Client: My target is acetone carboxylase from Actinomycetes, possibly a single domain: MTLFDDTSGPDELICSSKGCTAPAAHEVRWNNPKLHTPDRRKVWLACDAHEPTLRGFLDARDFYRETVSL

My starting nanobody is: QVQLVESGGGLVQPGGSLRLSCAASGFTFSDYEMTWVRQAPGKGPEWIADINRYGRIHRDDSTKGRFTISRDNAKNTLYLQMTSLKPEDTALYYCTASREIVDLSVPIIEYRGPGTQVTVSS

This is the structural model for those sequences.
Amino acid sequence: MTLFDDTSGPDELICSSKGCTAPAAHEVRWNNPKLHTPDRRKVWLACDAHEPTLRGFLDARDFYRETVSL
Amino acid sequence: QVQLVESGGGLVQPGGSLRLSCAASGFTFSDYEMTWVRQAPGKGPEWIADINRYGRIHRDDSTKGRFTISRDNAKNTLYLQMTSLKPEDTALYYCTASREIVDLSVPIIEYRGPGTQVTVSS
Repeated sequence: MTLFDDTSGPDELICSSKGCTAPAAHEVRWNNPKLHTPDRRKVWLACDAHEPTLRGFLDARDFYRETVSL
Repeated sequence: QVQLVESGGGLVQPGGSLRLSCAASGFTFSDYEMTWVRQAPGKGPEWIADINRYGRIHRDDSTKGRFTISRDNAKNTLYLQMTSLKPEDTALYYCTASREIVDLSVPIIEYRGPGTQVTVSS
């Protein structure tokens, strides 16, 4: 189950990495404990190629929580 | 300079409706995920909803069905439509902004406005 509710958005989702135009295949879910309540999840979208990079960046800051396939 | 300015708060009777606005400047609004948060006196902050750059919404269950987040990228404005208001909705409502196009060479930053007060009282 994704964290996004249904809405009037575009029909397709694109990887969040700057300059990438690949379709998103993952939600990279994260939380900054200095700013967010513990149950809140922020989401970056990632293609297969960029999921490890985005996860690693967040994990290095202890912000990473989980990745969910779309 | 980044600015987020909320408006549309006020005193309203239970069962009433309000539409809050968050006017944004100083950044490319369409690249940002926007959020509404509220904080009642003596309580911690309570996240209400996010709306991403694509218009997809993630919201907390407690106000689902009564509160609707939306954005107008042409006007650089975020909205919160509130209906069926209850005294427990009394809080300071503020918006935040986070860049959604991820550039790993820059820090993660979240901007926050000063808020607009909503008071629901009979």

How does it sit?

Consultant: The structures and binding outcomes here are all computed predictions, not measurements. Numbering is sequential along each chain, without an antibody scheme.

The binder's CDR2 lies along the target's N-terminal stretch. Binder residues E33, D50 and D103 form salt bridges with target K42, R40 and K18, respectively. In CDR3, V102, L104 and I108 cover a hydrophobic target patch of W30, W44, L54, F57 and F63. This design is our first incumbent, the best so far, on which mutations are made.

Client: Binder Y54, in CDR2, rests against target P10, L13 and L45. How would Y54W change engagement?

Consultant: Predicted engagement is about the same, so the incumbent stays. The tryptophan contacts target E12 and I14 instead, apparently an even trade.

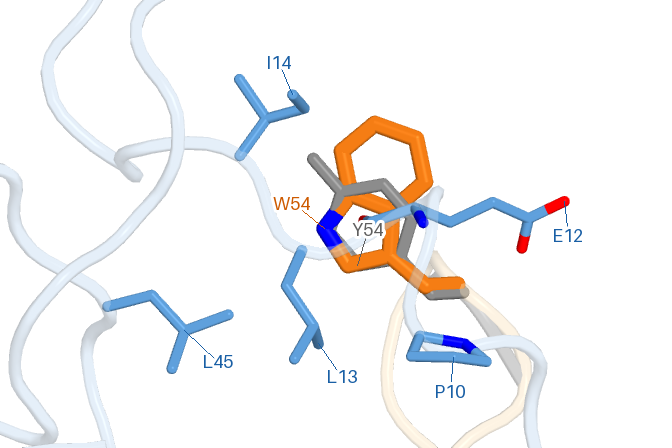
Y54W beside target P10, E12, L13, I14 and L45, with the old side chain gray, the new one orange and target residues blue. Throughout, dashed lines are the polar contacts of just the one model drawn; the text goes by what most predictions agree on, which may be fewer bonds.

Client: Would E33W/Y54S/G55H/E100Y hurt how the binder sticks? Besides E33's salt bridge and Y54's packing, binder G55 grazes target T7 and S8, and binder E100 grazes target S16.

Consultant: Yes, it's predicted to hurt. The pose shifts: W33 meets target S8, G9 and P10, Y100 also meets P10, S54 skims target D11, and H55 has no stable partner. Losing the salt bridge and aromatic packing may be responsible, but no mutation can be singled out.

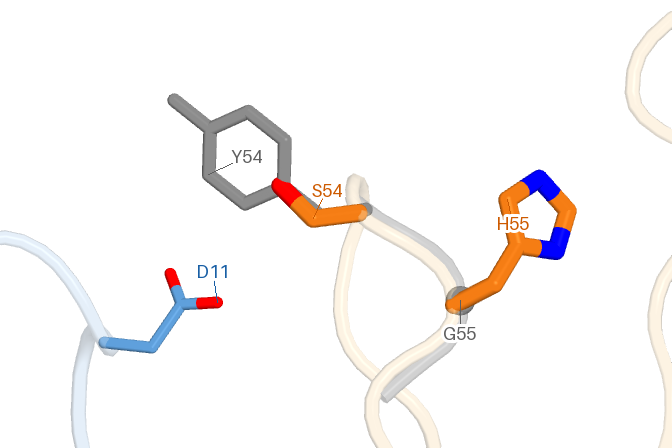
Y54S and G55H near target D11, with the old binder laid onto the new pose.

Client: Binder E110, in CDR3, leans on target L35 and hydrogen-bonds to H36. Tell me whether E110T gains or loses affinity.

Consultant: It loses predicted affinity. Threonine only brushes target L35, and binder S98 loses its hydrogen bond to target K42. The new side chain is probably too short to reach H36.

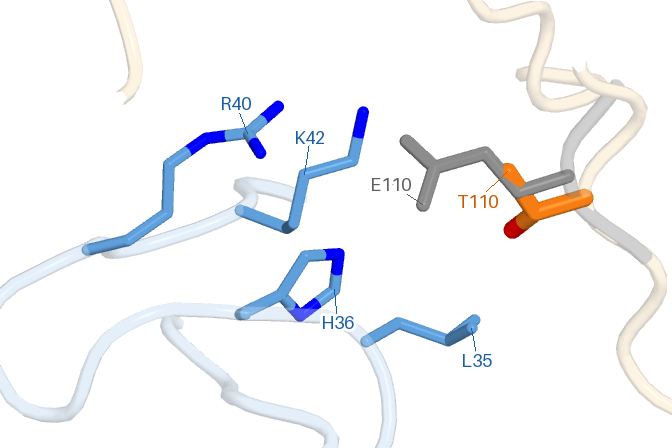
E110T with target L35, H36, R40 and K42.

Client: I'd welcome your opinion on whether E33D/Y54W/R99K/E110D pushes affinity up or down. It revisits the contacts with target K42, L13 and H36, and adds CDR3's R99, which skims target W44.

Consultant: Far down, by prediction. No reliable pose emerges, so contacts can't explain it. Y54W alone is neutral, which hints at the other mutations or their combination; both shortened acids might fall short of their partners.

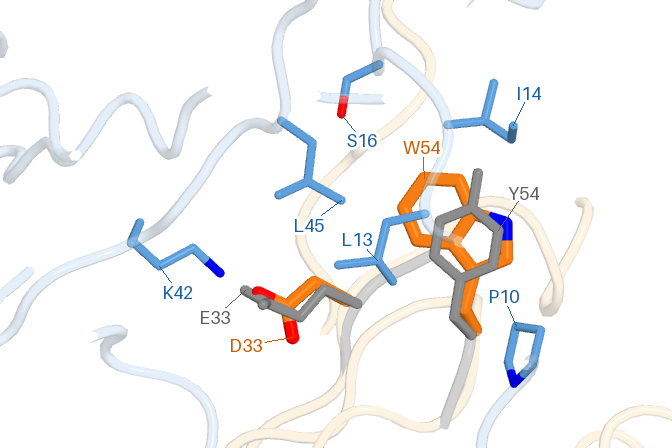
Y54W and E33D laid onto the earlier pose, with target P10, L13, I14, S16, K42 and L45.

Client: Binder D50 pairs with target R40, H58 contacts target L3 and F4, E100 grazes target S16, and L104 covers target L54 and F57. D50W/H58M/E100Y/L104F would impair recognition. True?

Consultant: True, predicted recognition is severely impaired, and the binder has no dependable placement. Replacing a paired acid with bulky tryptophan is a plausible cause, though it isn't isolated.

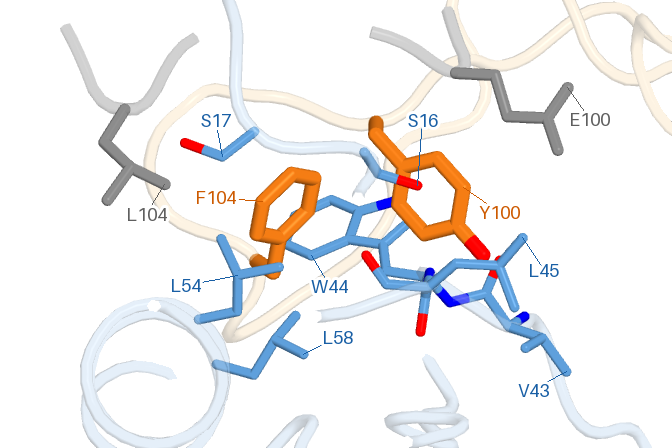
L104F and E100Y laid onto the earlier pose, with target S16, S17, V43, W44, L45, L54 and L58.

Client: Binder V106, in CDR3, just reaches target F57. True or false: V106L would boost affinity.

Consultant: True, modelled affinity goes up, and this becomes the incumbent. Leucine still only brushes F57, while binder E100 gains a backbone hydrogen bond to target S16. The benefit may come from how the loop settles.

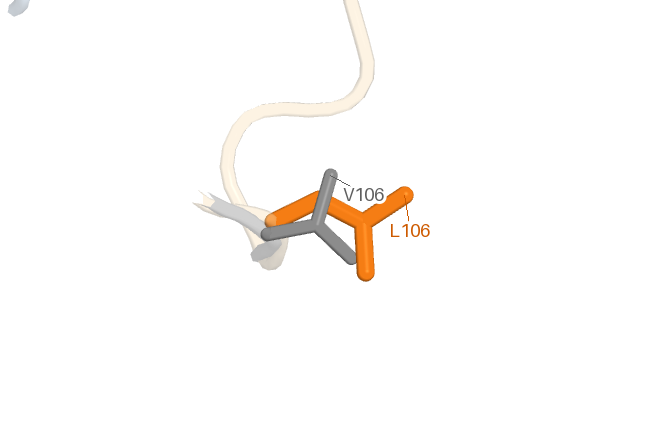
V106L, with no target residue close enough to draw.

Client: Binder E33, in CDR1, pairs with target K42. How would E33T change engagement?

Consultant: It weakens predicted engagement. Threonine makes no lasting contact. Binder E110 picks up K42, but apparently that doesn't replace the lost charge pair.

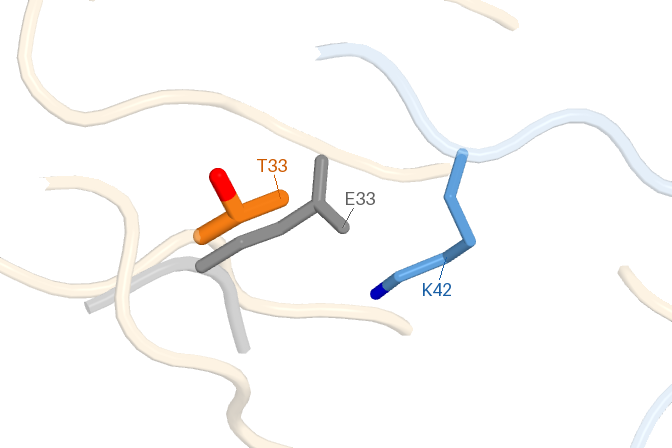
E33T with target K42.

Client: Binder R53, in CDR2, has no consistent target contact. Would R53D hurt binding?

Consultant: Yes, that's the prediction. Aspartate has no partner either, but the binder loses hydrogen bonds from Y54 to target I14 and from E100 to target S16, plus the incumbent's salt bridge from E110 to target R40. The charge reversal may disturb the loops indirectly.

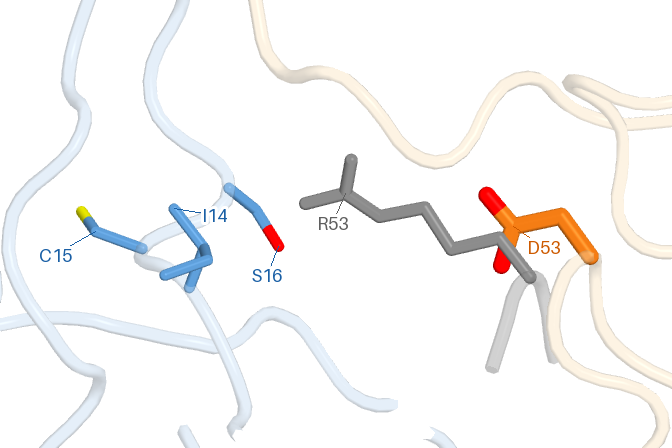
R53D with target I14, C15 and S16.

Client: Binder R99 lightly touches target W44. Tell me whether R99S gains or loses affinity.

Consultant: It gains predicted affinity and joins V106L in the incumbent. Serine touches W44 just as lightly, and binder E110 loses its bridge to target R40, so the contacts don't explain the gain.

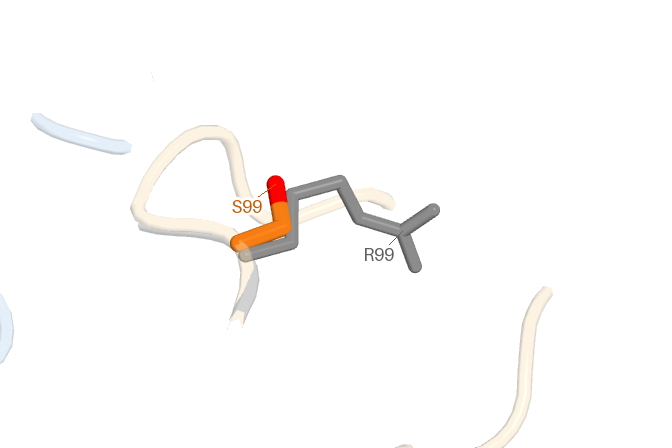
R99S, with no target residue close enough to draw.

Client: Binder E33 still pairs with target K42. In your opinion, does E33T push this incumbent's affinity up or down?

Consultant: Sharply down, as modelled. Threonine again finds no partner, and binder E110 again takes K42. Binder N52 loses target F4, while I57 and K64 lose target D5. K42 seems to need a better-placed acid than E110.

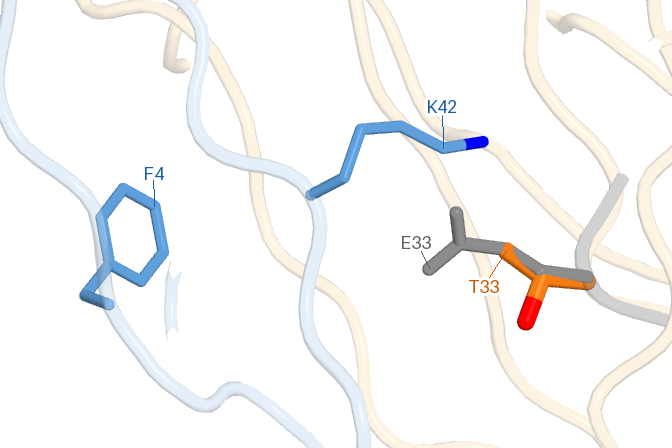
E33T with target F4 and K42.

Client: Binder E100 makes a backbone hydrogen bond to target S16. E100D would impair recognition. True?

Consultant: Not true; predicted recognition stays about level, and the incumbent is unchanged. The bond persists, presumably because a backbone contact depends little on side-chain length.

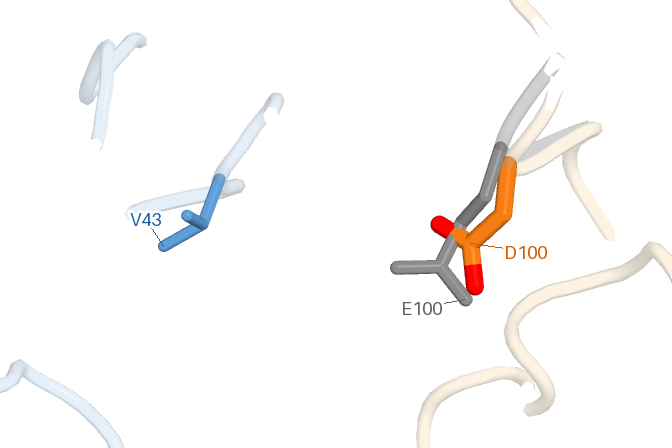
E100D with target V43.

Client: Binder E33 and S98 both engage target K42, N52 rests on target F4, and E100 bonds to target S16. True or false: E33T/N52D/S98D/E100D would boost affinity.

Consultant: True, computed affinity rises, and all four enter the incumbent. D98 forms a salt bridge with K42, which T33 now only grazes. D100 keeps its bond, and D52 has no stable contact. CDR2 gives up contacts with target L3, F4 and D5, while binder R56 pairs with target E27. Plausibly D98 takes over E33's job, making threonine tolerable, though no single mutation can claim the gain.

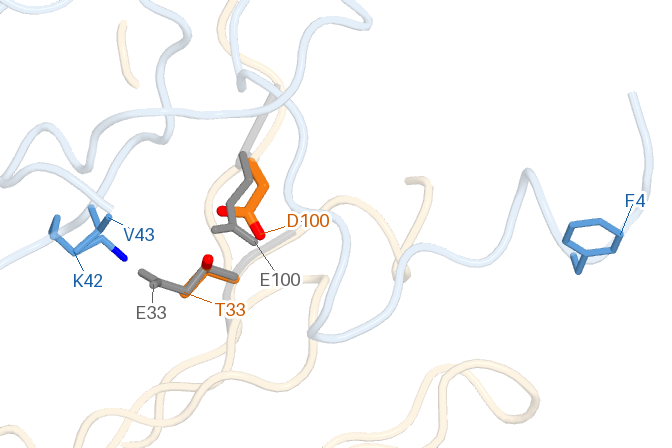
E100D and E33T with target F4, K42 and V43.

Client: Binder T33 grazes target K42, L104 covers target T53, L54 and F57, P107 has no regular partner, and I108 nestles among target W30, W44, F57 and F63. How would T33E/L104P/P107D/I108N change engagement?

Consultant: It greatly weakens predicted engagement. The pose shifts, P104 and N108 lose hold of the target, and D107 merely skims target R61. E33 bridges to target R40 and K42, but that apparently can't offset the lost hydrophobic packing.

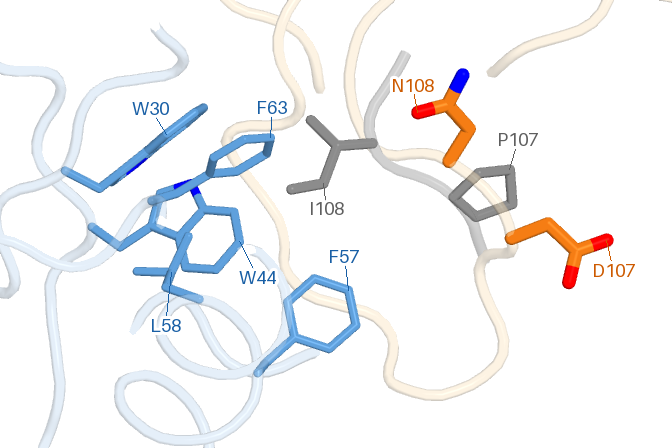
I108N and P107D with target W30, W44, F57, L58 and F63.

Client: Binder I101, in CDR3, lies against target K18. Would I101H hurt how it sticks?

Consultant: Yes, it's expected to hurt. Histidine leaves K18 and only brushes target S16. Isoleucine probably suits the lysine's hydrocarbon stem better than a polar ring does.

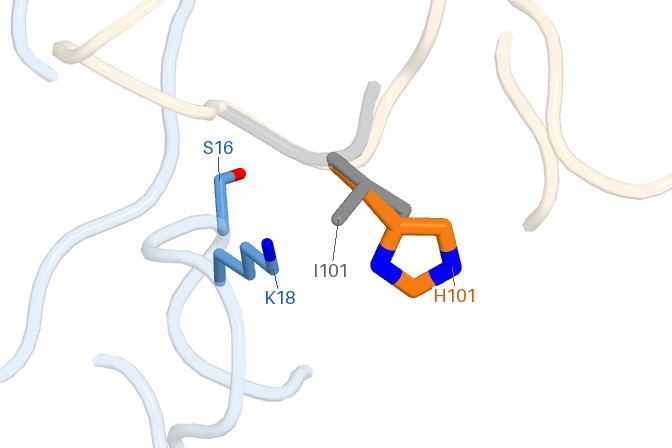
I101H with target S16 and K18.

Client: Binder L106 skims target F57. Tell me whether L106I gains or loses affinity.

Consultant: Neither; predicted affinity is about the same, so the incumbent keeps leucine. Isoleucine also skims F57, and binder E110 regains contact with target L35. These equally sized side chains seem interchangeable here.

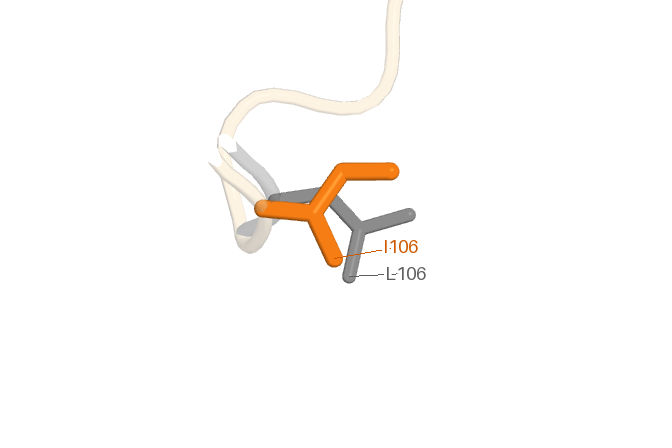
L106I, with no target residue close enough to draw.

Client: Binder I108 sits among target W30, W44, F57 and F63. I'd welcome your view on whether I108E moves affinity up or down.

Consultant: Far down, in the prediction. Glutamate keeps only W44. Binder V102, L104 and E110 also lose contacts with target L54, T53 and H36, respectively, although E110 pairs with target K42. Burying a charge among aromatic rings is likely costly.

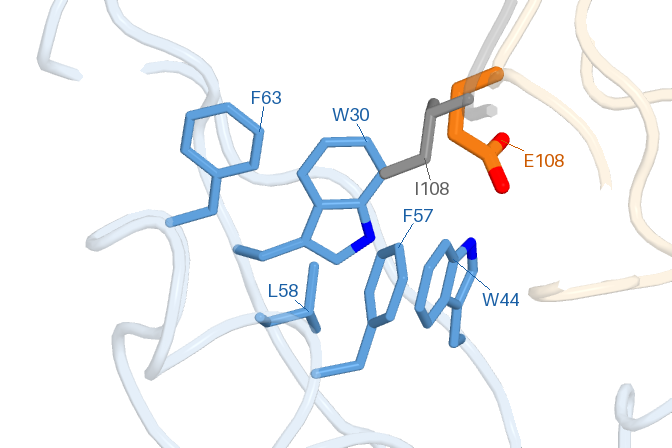
I108E with target W30, W44, F57, L58 and F63.

Client: Which design is best overall?

Consultant: The incumbent, E33T/N52D/S98D/R99S/E100D/V106L. It is predicted to bind far better than the start, with a confidently modelled interface. Its sequence is: QVQLVESGGGLVQPGGSLRLSCAASGFTFSDYTMTWVRQAPGKGPEWIADIDRYGRIHRDDSTKGRFTISRDNAKNTLYLQMTSLKPEDTALYYCTADSDIVDLSLPIIEYRGPGTQVTVSS

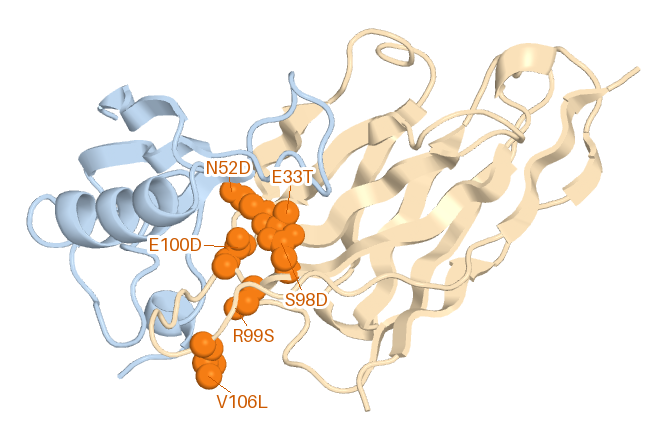
The final complex, with the target pale blue, the binder pale orange and side chains that differ from the start as orange spheres.

Client: What does this target want from a binder?

Consultant: The predictions favor aliphatic CDR3 side chains: I108 in the target's aromatic cluster, V102 and L104 around target L54, and I101 against target K18. They also favor binder acids facing the target's basic residues, with D50 at R40, D103 at K18, and an acid at binder position 98 or 33 for K42. Binder Y54 adds aromatic packing on target L13 and L45, R56 pairs with target E27, and E110 has the length to reach target H36. At the binder's margins, they prefer serine at 99 and leucine or isoleucine at 106.

They argue against an acid at binder position 108 or 53, histidine at 101, threonine at 110, and removing E33 without another well-placed acid for target K42.